Client: The target is a Ycf34 family protein: MCICVNCAYVDRCQTYHTVETVHQQPHLSEEPDFEPVHPLINVNLYDHGQGMEWDVVGCESFTEETGRWARLRPGELIPT

The starting minibinder is: HLVRYEVRVIDKDGEEVRIFNSKEEALNFIVSKTRPYAGGRINLYPRKGEMIIHVFYDDDLDVEMIIRKRRLN

Predicted structure:
Amino acid sequence: MCICVNCAYVDRCQTYHTVETVHQQPHLSEEPDFEPVHPLINVNLYDHGQGMEWDVVGCESFTEETGRWARLRPGELIPT
Amino acid sequence: HLVRYEVRVIDKDGEEVRIFNSKEEALNFIVSKTRPYAGGRINLYPRKGEMIIHVFYDDDLDVEMIIRKRRLN
């Protein structure tokens, strides 16, 4: 599960912006300006190895703000 | 303006450079290079105009990739 959806920087974070691109998801911001320190990404395979996702599982810059993504996009489903 | 995305891959076998017409294609290539390391760790180091990707398996740095945005006049 990606921790970034509960991070204060989610809409400014260059790492999350890249994750959005990899997952073909819309961007919260087109010009993210925050460079996080040591994001950790786990690579998951699915669909018999045909699909792959990047899952941010840690980050030294993580600043917990539970529900921040959902507050920025009210009424939208949180991407997985 | 013509925008291209250069991906440099550095591993035990040496260095490979590929050029892509879109960021999506470049990132898909990077994702494909991480496939043998399922269960491993990736560190991203975003910089203005580029991003460095480090792929670790069993705590060893096995692959370094650099994606850079290039503007051609």
């Amino acid at each position: 599960m990606c921790i970034c959806v509960n991070c204060a920087y989610v809409d400014r974070c260059q790492t999350y912006h890249t994750v959005e691109t990899v997952h073909q998801q819309p961007h919260l911001s087109e010009e993210p300006d925050f460079e996080p320190v040591h994001p950790l990404i786990n690579v998951n395979l699915y669909d018999h190895g045909q699909g792959m996702e990047w899952d941010v599982v840690g980050c030294e810059s993580f600043t917990e703000e539970t529900g921040r993504w959902a507050r920025l996009r009210p009424g939208e489903l949180i991407p997985t | 303006h013509l925008v291209r995305y250069e991906v440099r891959v550095i591993d035990k076998d040496g260095e490979e450079v590929r050029i892509f017409n879109s960021k999506e294609e470049a990132l898909n290539f990077i994702v494909s290079k991480t496939r043998p390391y399922a269960g491993g760790r990736i560190n991203l180091y975003p910089r203005k105009g580029e991003m460095i990707i480090h792929v670790f398996y069993d705590d060893d740095l096995d692959v370094e990739m650099i994606i850079r945005k290039r503007r051609l006049n």

Consultant: Every structure and binding outcome here is computed, and none has been measured.

Client: What do Asn28Leu, Arg41Lys and Ile42Leu do to the binder?

Consultant: They are expected to help, giving a credible pose where the start has none. On strand 3, Leu42 forms a backbone hydrogen bond with target Ile41 and nestles against Ile41, Val43 and Trp54, a hydrophobic patch that suits leucine. Lys41 lies against target Leu40 and hydrogen-bonds to Asn42, while Leu28 in helix 1 grazes target Thr21 and Gln24. The credit is shared, and this variant becomes the template.

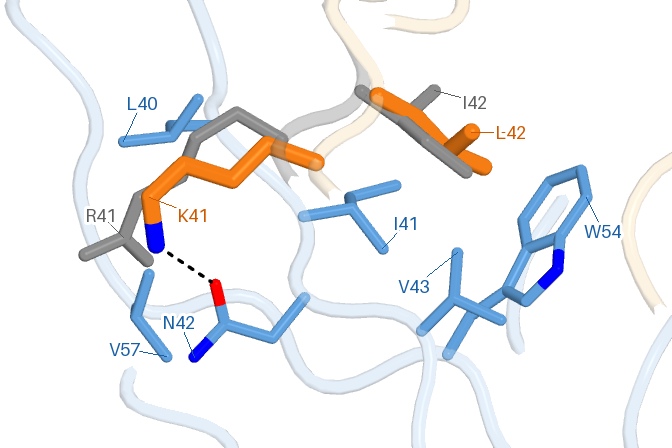
Ile42Leu and Arg41Lys (old side chains gray, new orange) are shown with target Leu40, Ile41, Asn42, Val43 and Trp54 (blue). Here and below, any dashes link polar atoms that lie close in one sampled model; a bond that most other predictions lack is treated as absent in the text.

Client: What about Glu24His, Lys41Leu and Lys48Arg?

Consultant: That variant ranks worse and has no reliable pose. In the template, Glu24 rests on target Thr21, and the backbone of loop residue Lys48 bonds to target Glu35. Leucine cannot make Lys41's side-chain hydrogen bond, which may matter.

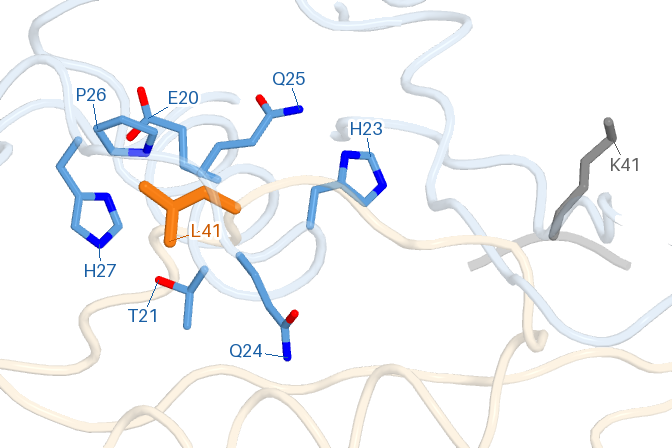
Lys41Leu is overlaid on the template's pose, with target Thr21, His23 and Gln24.

Client: And Leu27Ile, Leu42Ile and Met51Lys?

Consultant: A far poorer predicted binder results, with its placement uncertain. Template Leu27 covers target Thr18 and Thr21, and Met51 on strand 4 also meets Thr18. Extra branching near the backbone and a new charge could disturb that packing.

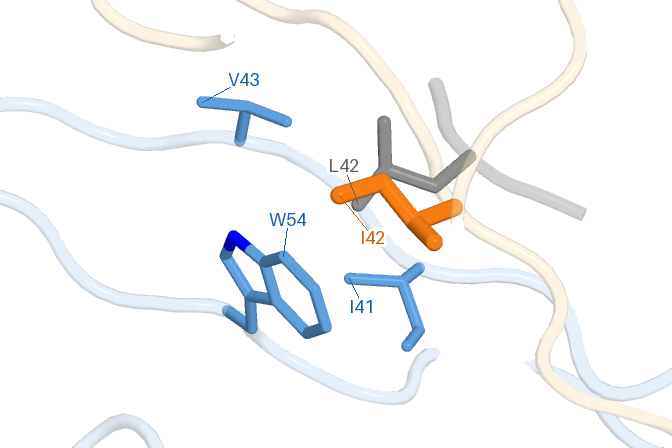
Leu42Ile is overlaid on the template's pose, with target Ile41, Val43 and Trp54.

Client: How do Glu24Lys, Ile30Ala and Lys41Glu fare?

Consultant: They are expected to hurt badly, and no convincing pose remains. Alanine shortens the helix side chain that leans on target Trp54, while the other substitutions reverse charges at the interface. Any of these could be responsible.

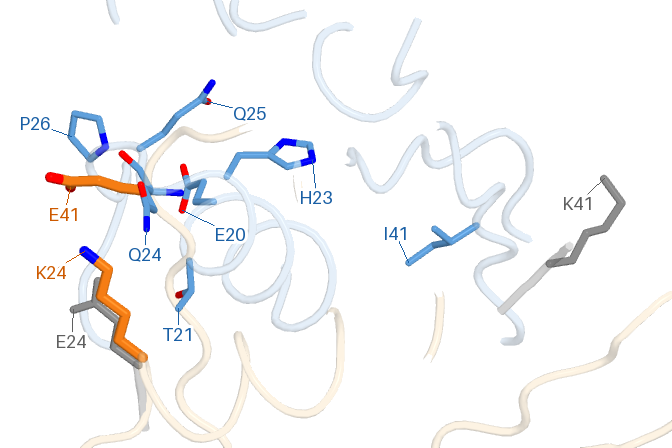
Lys41Glu and Glu24Lys are overlaid on the template's pose, with target Thr21, Gln24 and Ile41.

Client: Suppose we combine Leu27Asn, Thr34Phe, Ala38Phe and Leu42Trp?

Consultant: The variant is less likely to bind, by the model, which cannot place it reliably. Aromatic rings may crowd Thr34's spot near target Trp54, Ala38's against target Leu45, and the Leu42 site. Asparagine also offers less hydrophobic surface than Leu27.

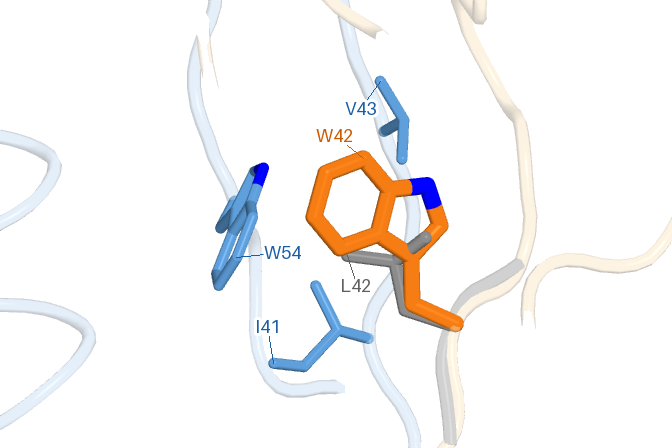
Leu42Trp is overlaid on the template's pose, with target Ile41, Val43 and Trp54.

Client: What happens with Thr34Ala, Tyr37Gln, Leu44Phe and Pro46Ala?

Consultant: This ranks far worse, without a trustworthy pose. Thr34 and Tyr37 only brush the target in the template, but Leu44 sits against target Ile41 and Trp54, and Pro46 against target Pro36. Reshaping that end of strand 3 may be costly.

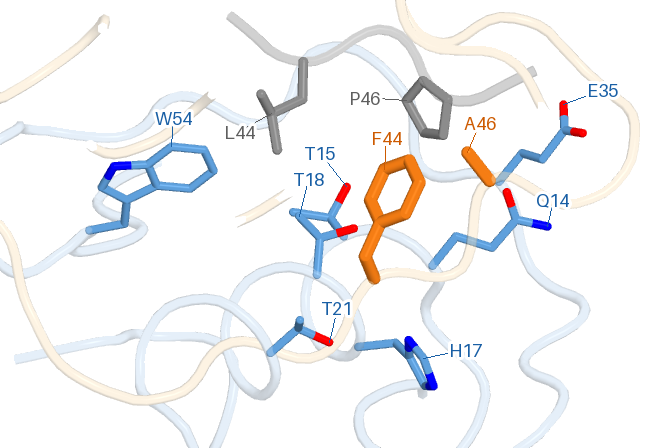
Leu44Phe and Pro46Ala are overlaid on the template's pose, with target Thr18, Glu35 and Trp54.

Client: And Glu24Asp with Val31Ala?

Consultant: That is expected to be a much stronger binder. Asp24 stays on target Thr21, and Ala31 keeps target Val22 and Trp54 while giving up Met52. Binder Leu28 now reaches Val22 and Thr34 settles against Trp54, though Pro46 leaves target Pro36 and Met51 loosens from target Thr18. Shorter side chains plausibly let helix 1 seat more snugly. The pair carries forward into the template.

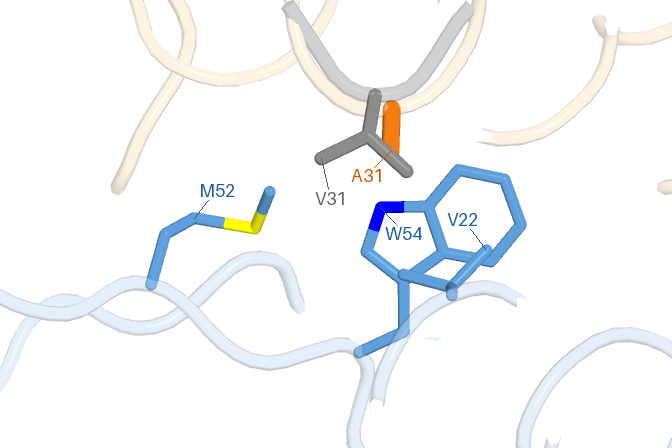
Val31Ala is shown with target Val22, Met52 and Trp54.

Client: What of Thr34Leu, Lys41Arg and Pro46Lys?

Consultant: They are expected to hurt considerably. Leu34 still touches target Trp54 but loses threonine's hydrogen bond to it and the contact with Val43. Arg41 drops the bond to target Asn42, and binder Ala31 and Arg35 lose their packing on Trp54 and Met52, respectively. Lys46 gains a backbone bond to target Glu35, apparently too little to compensate.

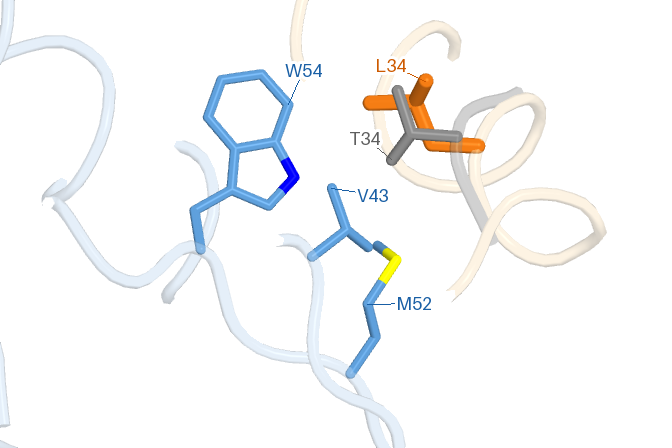
Thr34Leu is shown with target Val43, Met52 and Trp54.

Client: How about Leu27Val, Leu28Phe and Leu42Thr?

Consultant: The variant ranks far worse. Val27 keeps target Thr18 and Thr21, and Phe28 trades target Val22 for Thr21. Thr42 preserves the backbone bond but no longer fills the patch of target Ile41, Val43 and Trp54, suggesting that strand pairing needs hydrophobic support.

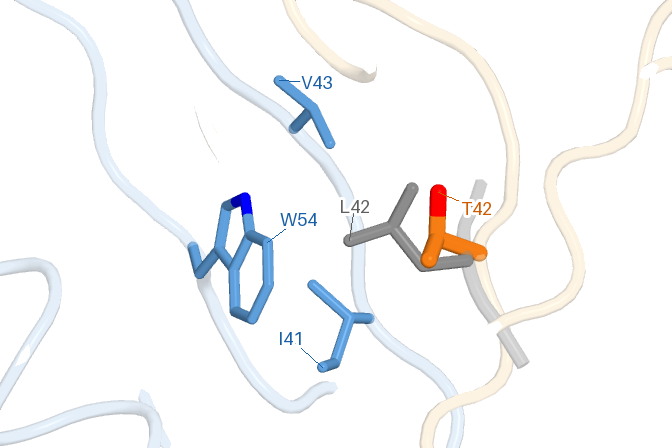
Leu42Thr is shown with target Ile41, Val43 and Trp54.

Client: And Leu27Val with Thr34Gln?

Consultant: Binding is much less likely, by the model, and the pose becomes uncertain. Val27 kept its contacts in the previous variant, so suspicion leans toward glutamine, which may be too long to copy Thr34's fit against target Val43 and Trp54.

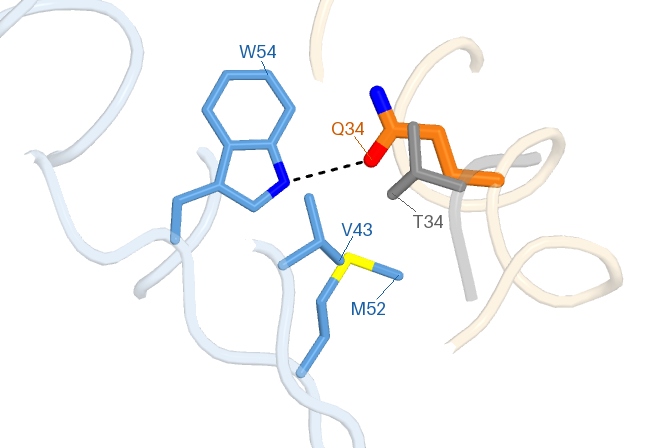
Thr34Gln is overlaid on the template's pose, with target Val43, Met52 and Trp54.

Client: What do Leu27Gln, Leu42Ile, Asn43Phe and Met51Thr give?

Consultant: A poorer predicted binder. Gln27 hydrogen-bonds to target Thr18 and Thr21, Ile42 retains leucine's partners, and Phe43 gains packing on target Leu40. Gln27's packing on Thr18 is gone, as is Met51's light touch there, but the contacts do not clearly explain the decline.

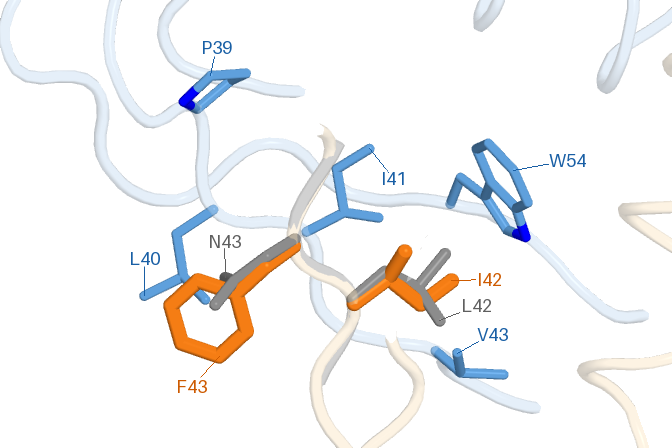
Leu42Ile and Asn43Phe are shown with target Leu40, Ile41, Val43 and Trp54.

Client: What follows from Arg35Asn, Leu42Ala, Asn43Arg and Pro46Val?

Consultant: The variant is expected to be a far weaker binder, and its pose shifts. Asn35 lacks Arg35's bonds to the backbone of target Gly49 and Gln50. Ala42 pairs with target Val43 instead of Ile41, and binder Leu27 leaves target Thr18 and Thr21. Arg43 bonds to target Asn42 and Val46 meets target Pro39, but shortening two likely anchors seems to outweigh that.

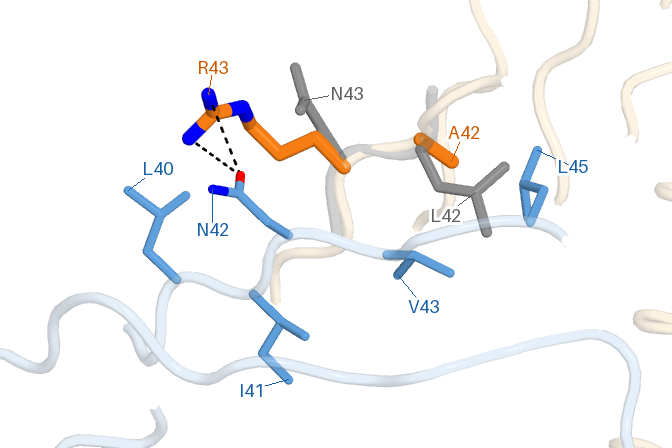
Leu42Ala and Asn43Arg are shown with target Leu40, Asn42 and Val43, the template overlaid on the variant's pose.

Client: And Leu28Met with Leu42Glu?

Consultant: They rank far worse, leaving no dependable pose. Methionine might mimic Leu28 against target Val22 and Gln24, but glutamate brings a charge to Leu42's hydrophobic site, the likelier problem.

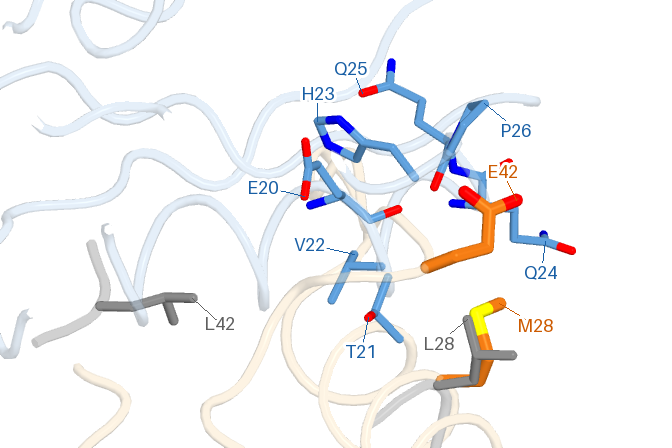
Leu42Glu and Leu28Met are overlaid on the template's pose, with target Thr21, Val22 and Gln24.

Client: How do Ile30Ser and Leu44Glu compare?

Consultant: They make a much poorer predicted binder that cannot be placed with confidence. Ile30 and Leu44 cover target Trp54 and Ile41, respectively, and polar replacements probably suit those nonpolar surfaces poorly.

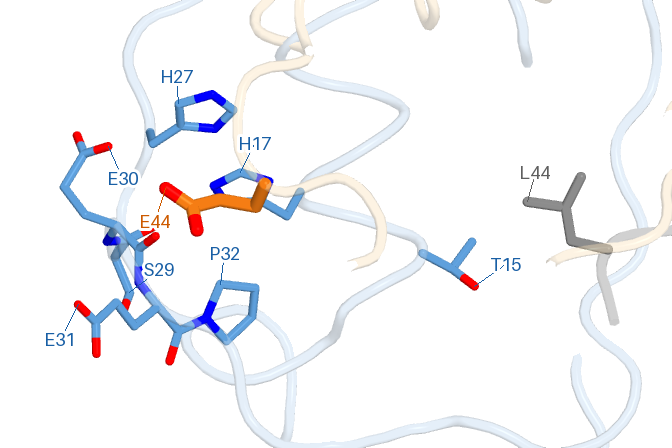
Leu44Glu is overlaid on the template's pose, with target Thr15, His17 and His27.

Client: What about Ala31Pro, Arg35Ser, Gly39Asn and Leu42Met?

Consultant: These are expected to hurt greatly, and the binder docks differently. Pro31, which may distort the helix, touches target Met52 instead of Val22 and Trp54. Ser35 loses arginine's hydrogen bonds, Asn39 loses glycine's backbone pairing with target Val43, and Met42 pairs there instead.

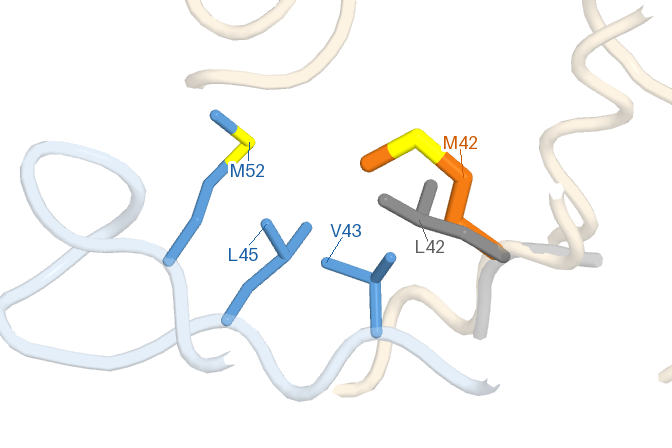
Leu42Met is shown with target Val43, Leu45 and Met52, the template overlaid on the variant's pose.

Client: And Asp13Lys, Pro46Gln, Leu61Phe and Asp62Val?

Consultant: This variant is more likely to bind, by the model, and becomes the template. Gln46 rests on target Glu35 just as proline does. Loop position 13 and strand 5 positions 61 and 62 make no lasting target contact before or after, so the contacts leave the gain unexplained.

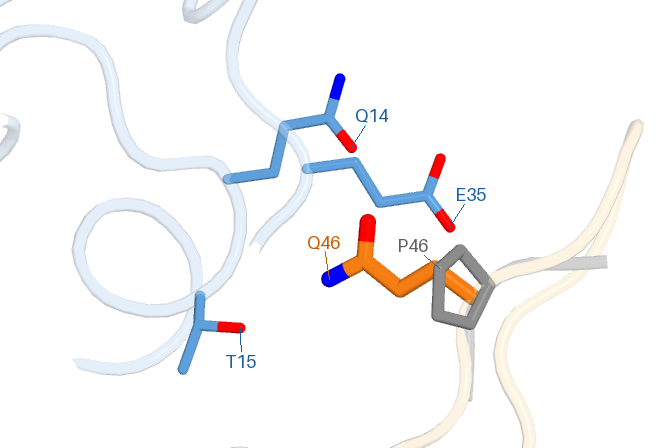
Pro46Gln is shown with target Gln14, Thr15 and Glu35.

Client: What do Asp24Thr, Arg35Ser, Tyr37Met and Leu42Ile do?

Consultant: Together they rank far worse. Thr24, Met37 and Ile42 keep their predecessors' partners, and Gln46 adds a backbone bond to target Glu35. Ser35, however, only skims target Leu45 and Met52. Losing arginine's reach to the backbone of target Gly49 and Gln50 is the most plausible cause.

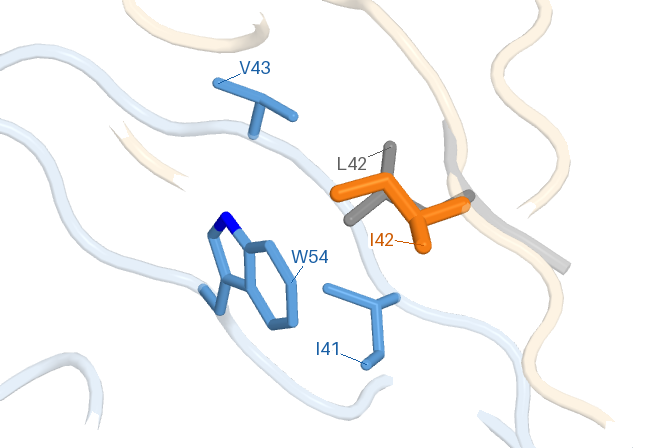
Leu42Ile is shown with target Ile41, Val43 and Trp54.

Client: And Leu28Trp, Thr34Arg and Arg35Tyr?

Consultant: The variant is expected to be a much weaker binder, with no credible pose. Bulky replacements for Leu28 and Thr34 may push helix 1 off target Val22 and Trp54, and tyrosine is unlikely to reproduce Arg35's hydrogen bonds.

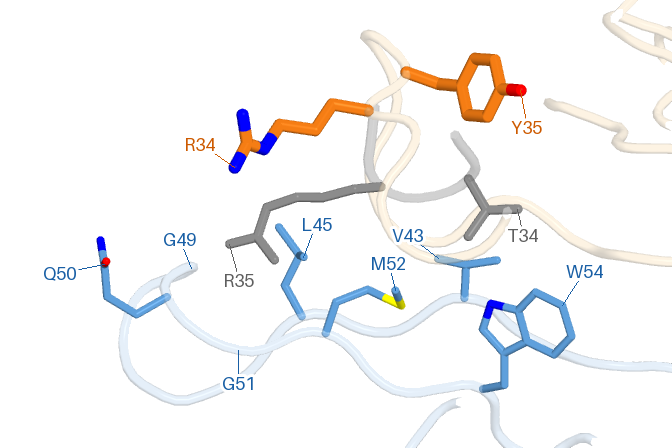
Thr34Arg and Arg35Tyr are overlaid on the template's pose, with target Gly49, Gln50, Met52 and Trp54.

Client: Which design is best overall?

Consultant: The current template ranks far better than the start and has a confidently predicted interface. It carries Asp13Lys, Glu24Asp, Asn28Leu, Val31Ala, Arg41Lys, Ile42Leu, Pro46Gln, Leu61Phe and Asp62Val.

Its sequence is: HLVRYEVRVIDKKGEEVRIFNSKDEALLFIASKTRPYAGGKLNLYQRKGEMIIHVFYDDDFVVEMIIRKRRLN

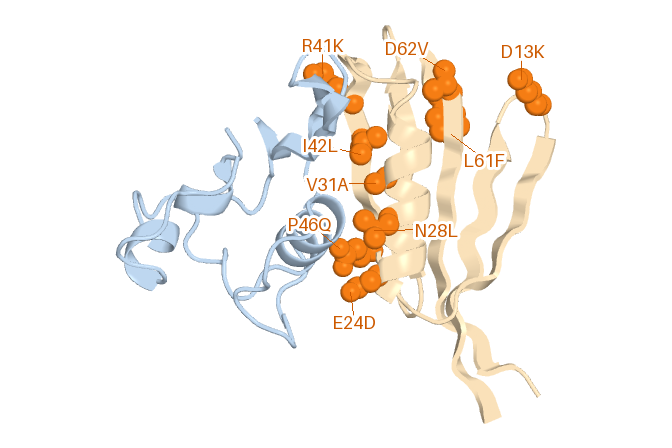
The final complex shows the target in pale blue, the binder in pale orange and side chains changed from the start as orange spheres.

Client: What does this target want from a binder?

Consultant: The predictions favor a paired strand beside a close-fitting helix, though the substitutions all come in groups, so individual preferences are inferences. On the binder's strand, Gly39, Gly40 and Leu42 pair with the backbone of target Val43 and Ile41. Position 42 favors leucine against target Ile41, Val43 and Trp54, supported by hydrophobic Leu44, while Lys41 bonds to target Asn42.

On the helix, they favor hydrophobic Leu27, Leu28 and Ile30 over target Thr18, Thr21, Val22 and Trp54, with short side chains at Asp24 and Ala31. Compact, polar Thr34 bonds to Trp54, and long Arg35 reaches the backbone of target Gly49 and Gln50.

They argue against small or polar residues at binder positions 30, 42 and 44, bulk at 34 or 38, proline at 31, and replacing Lys41 or Arg35.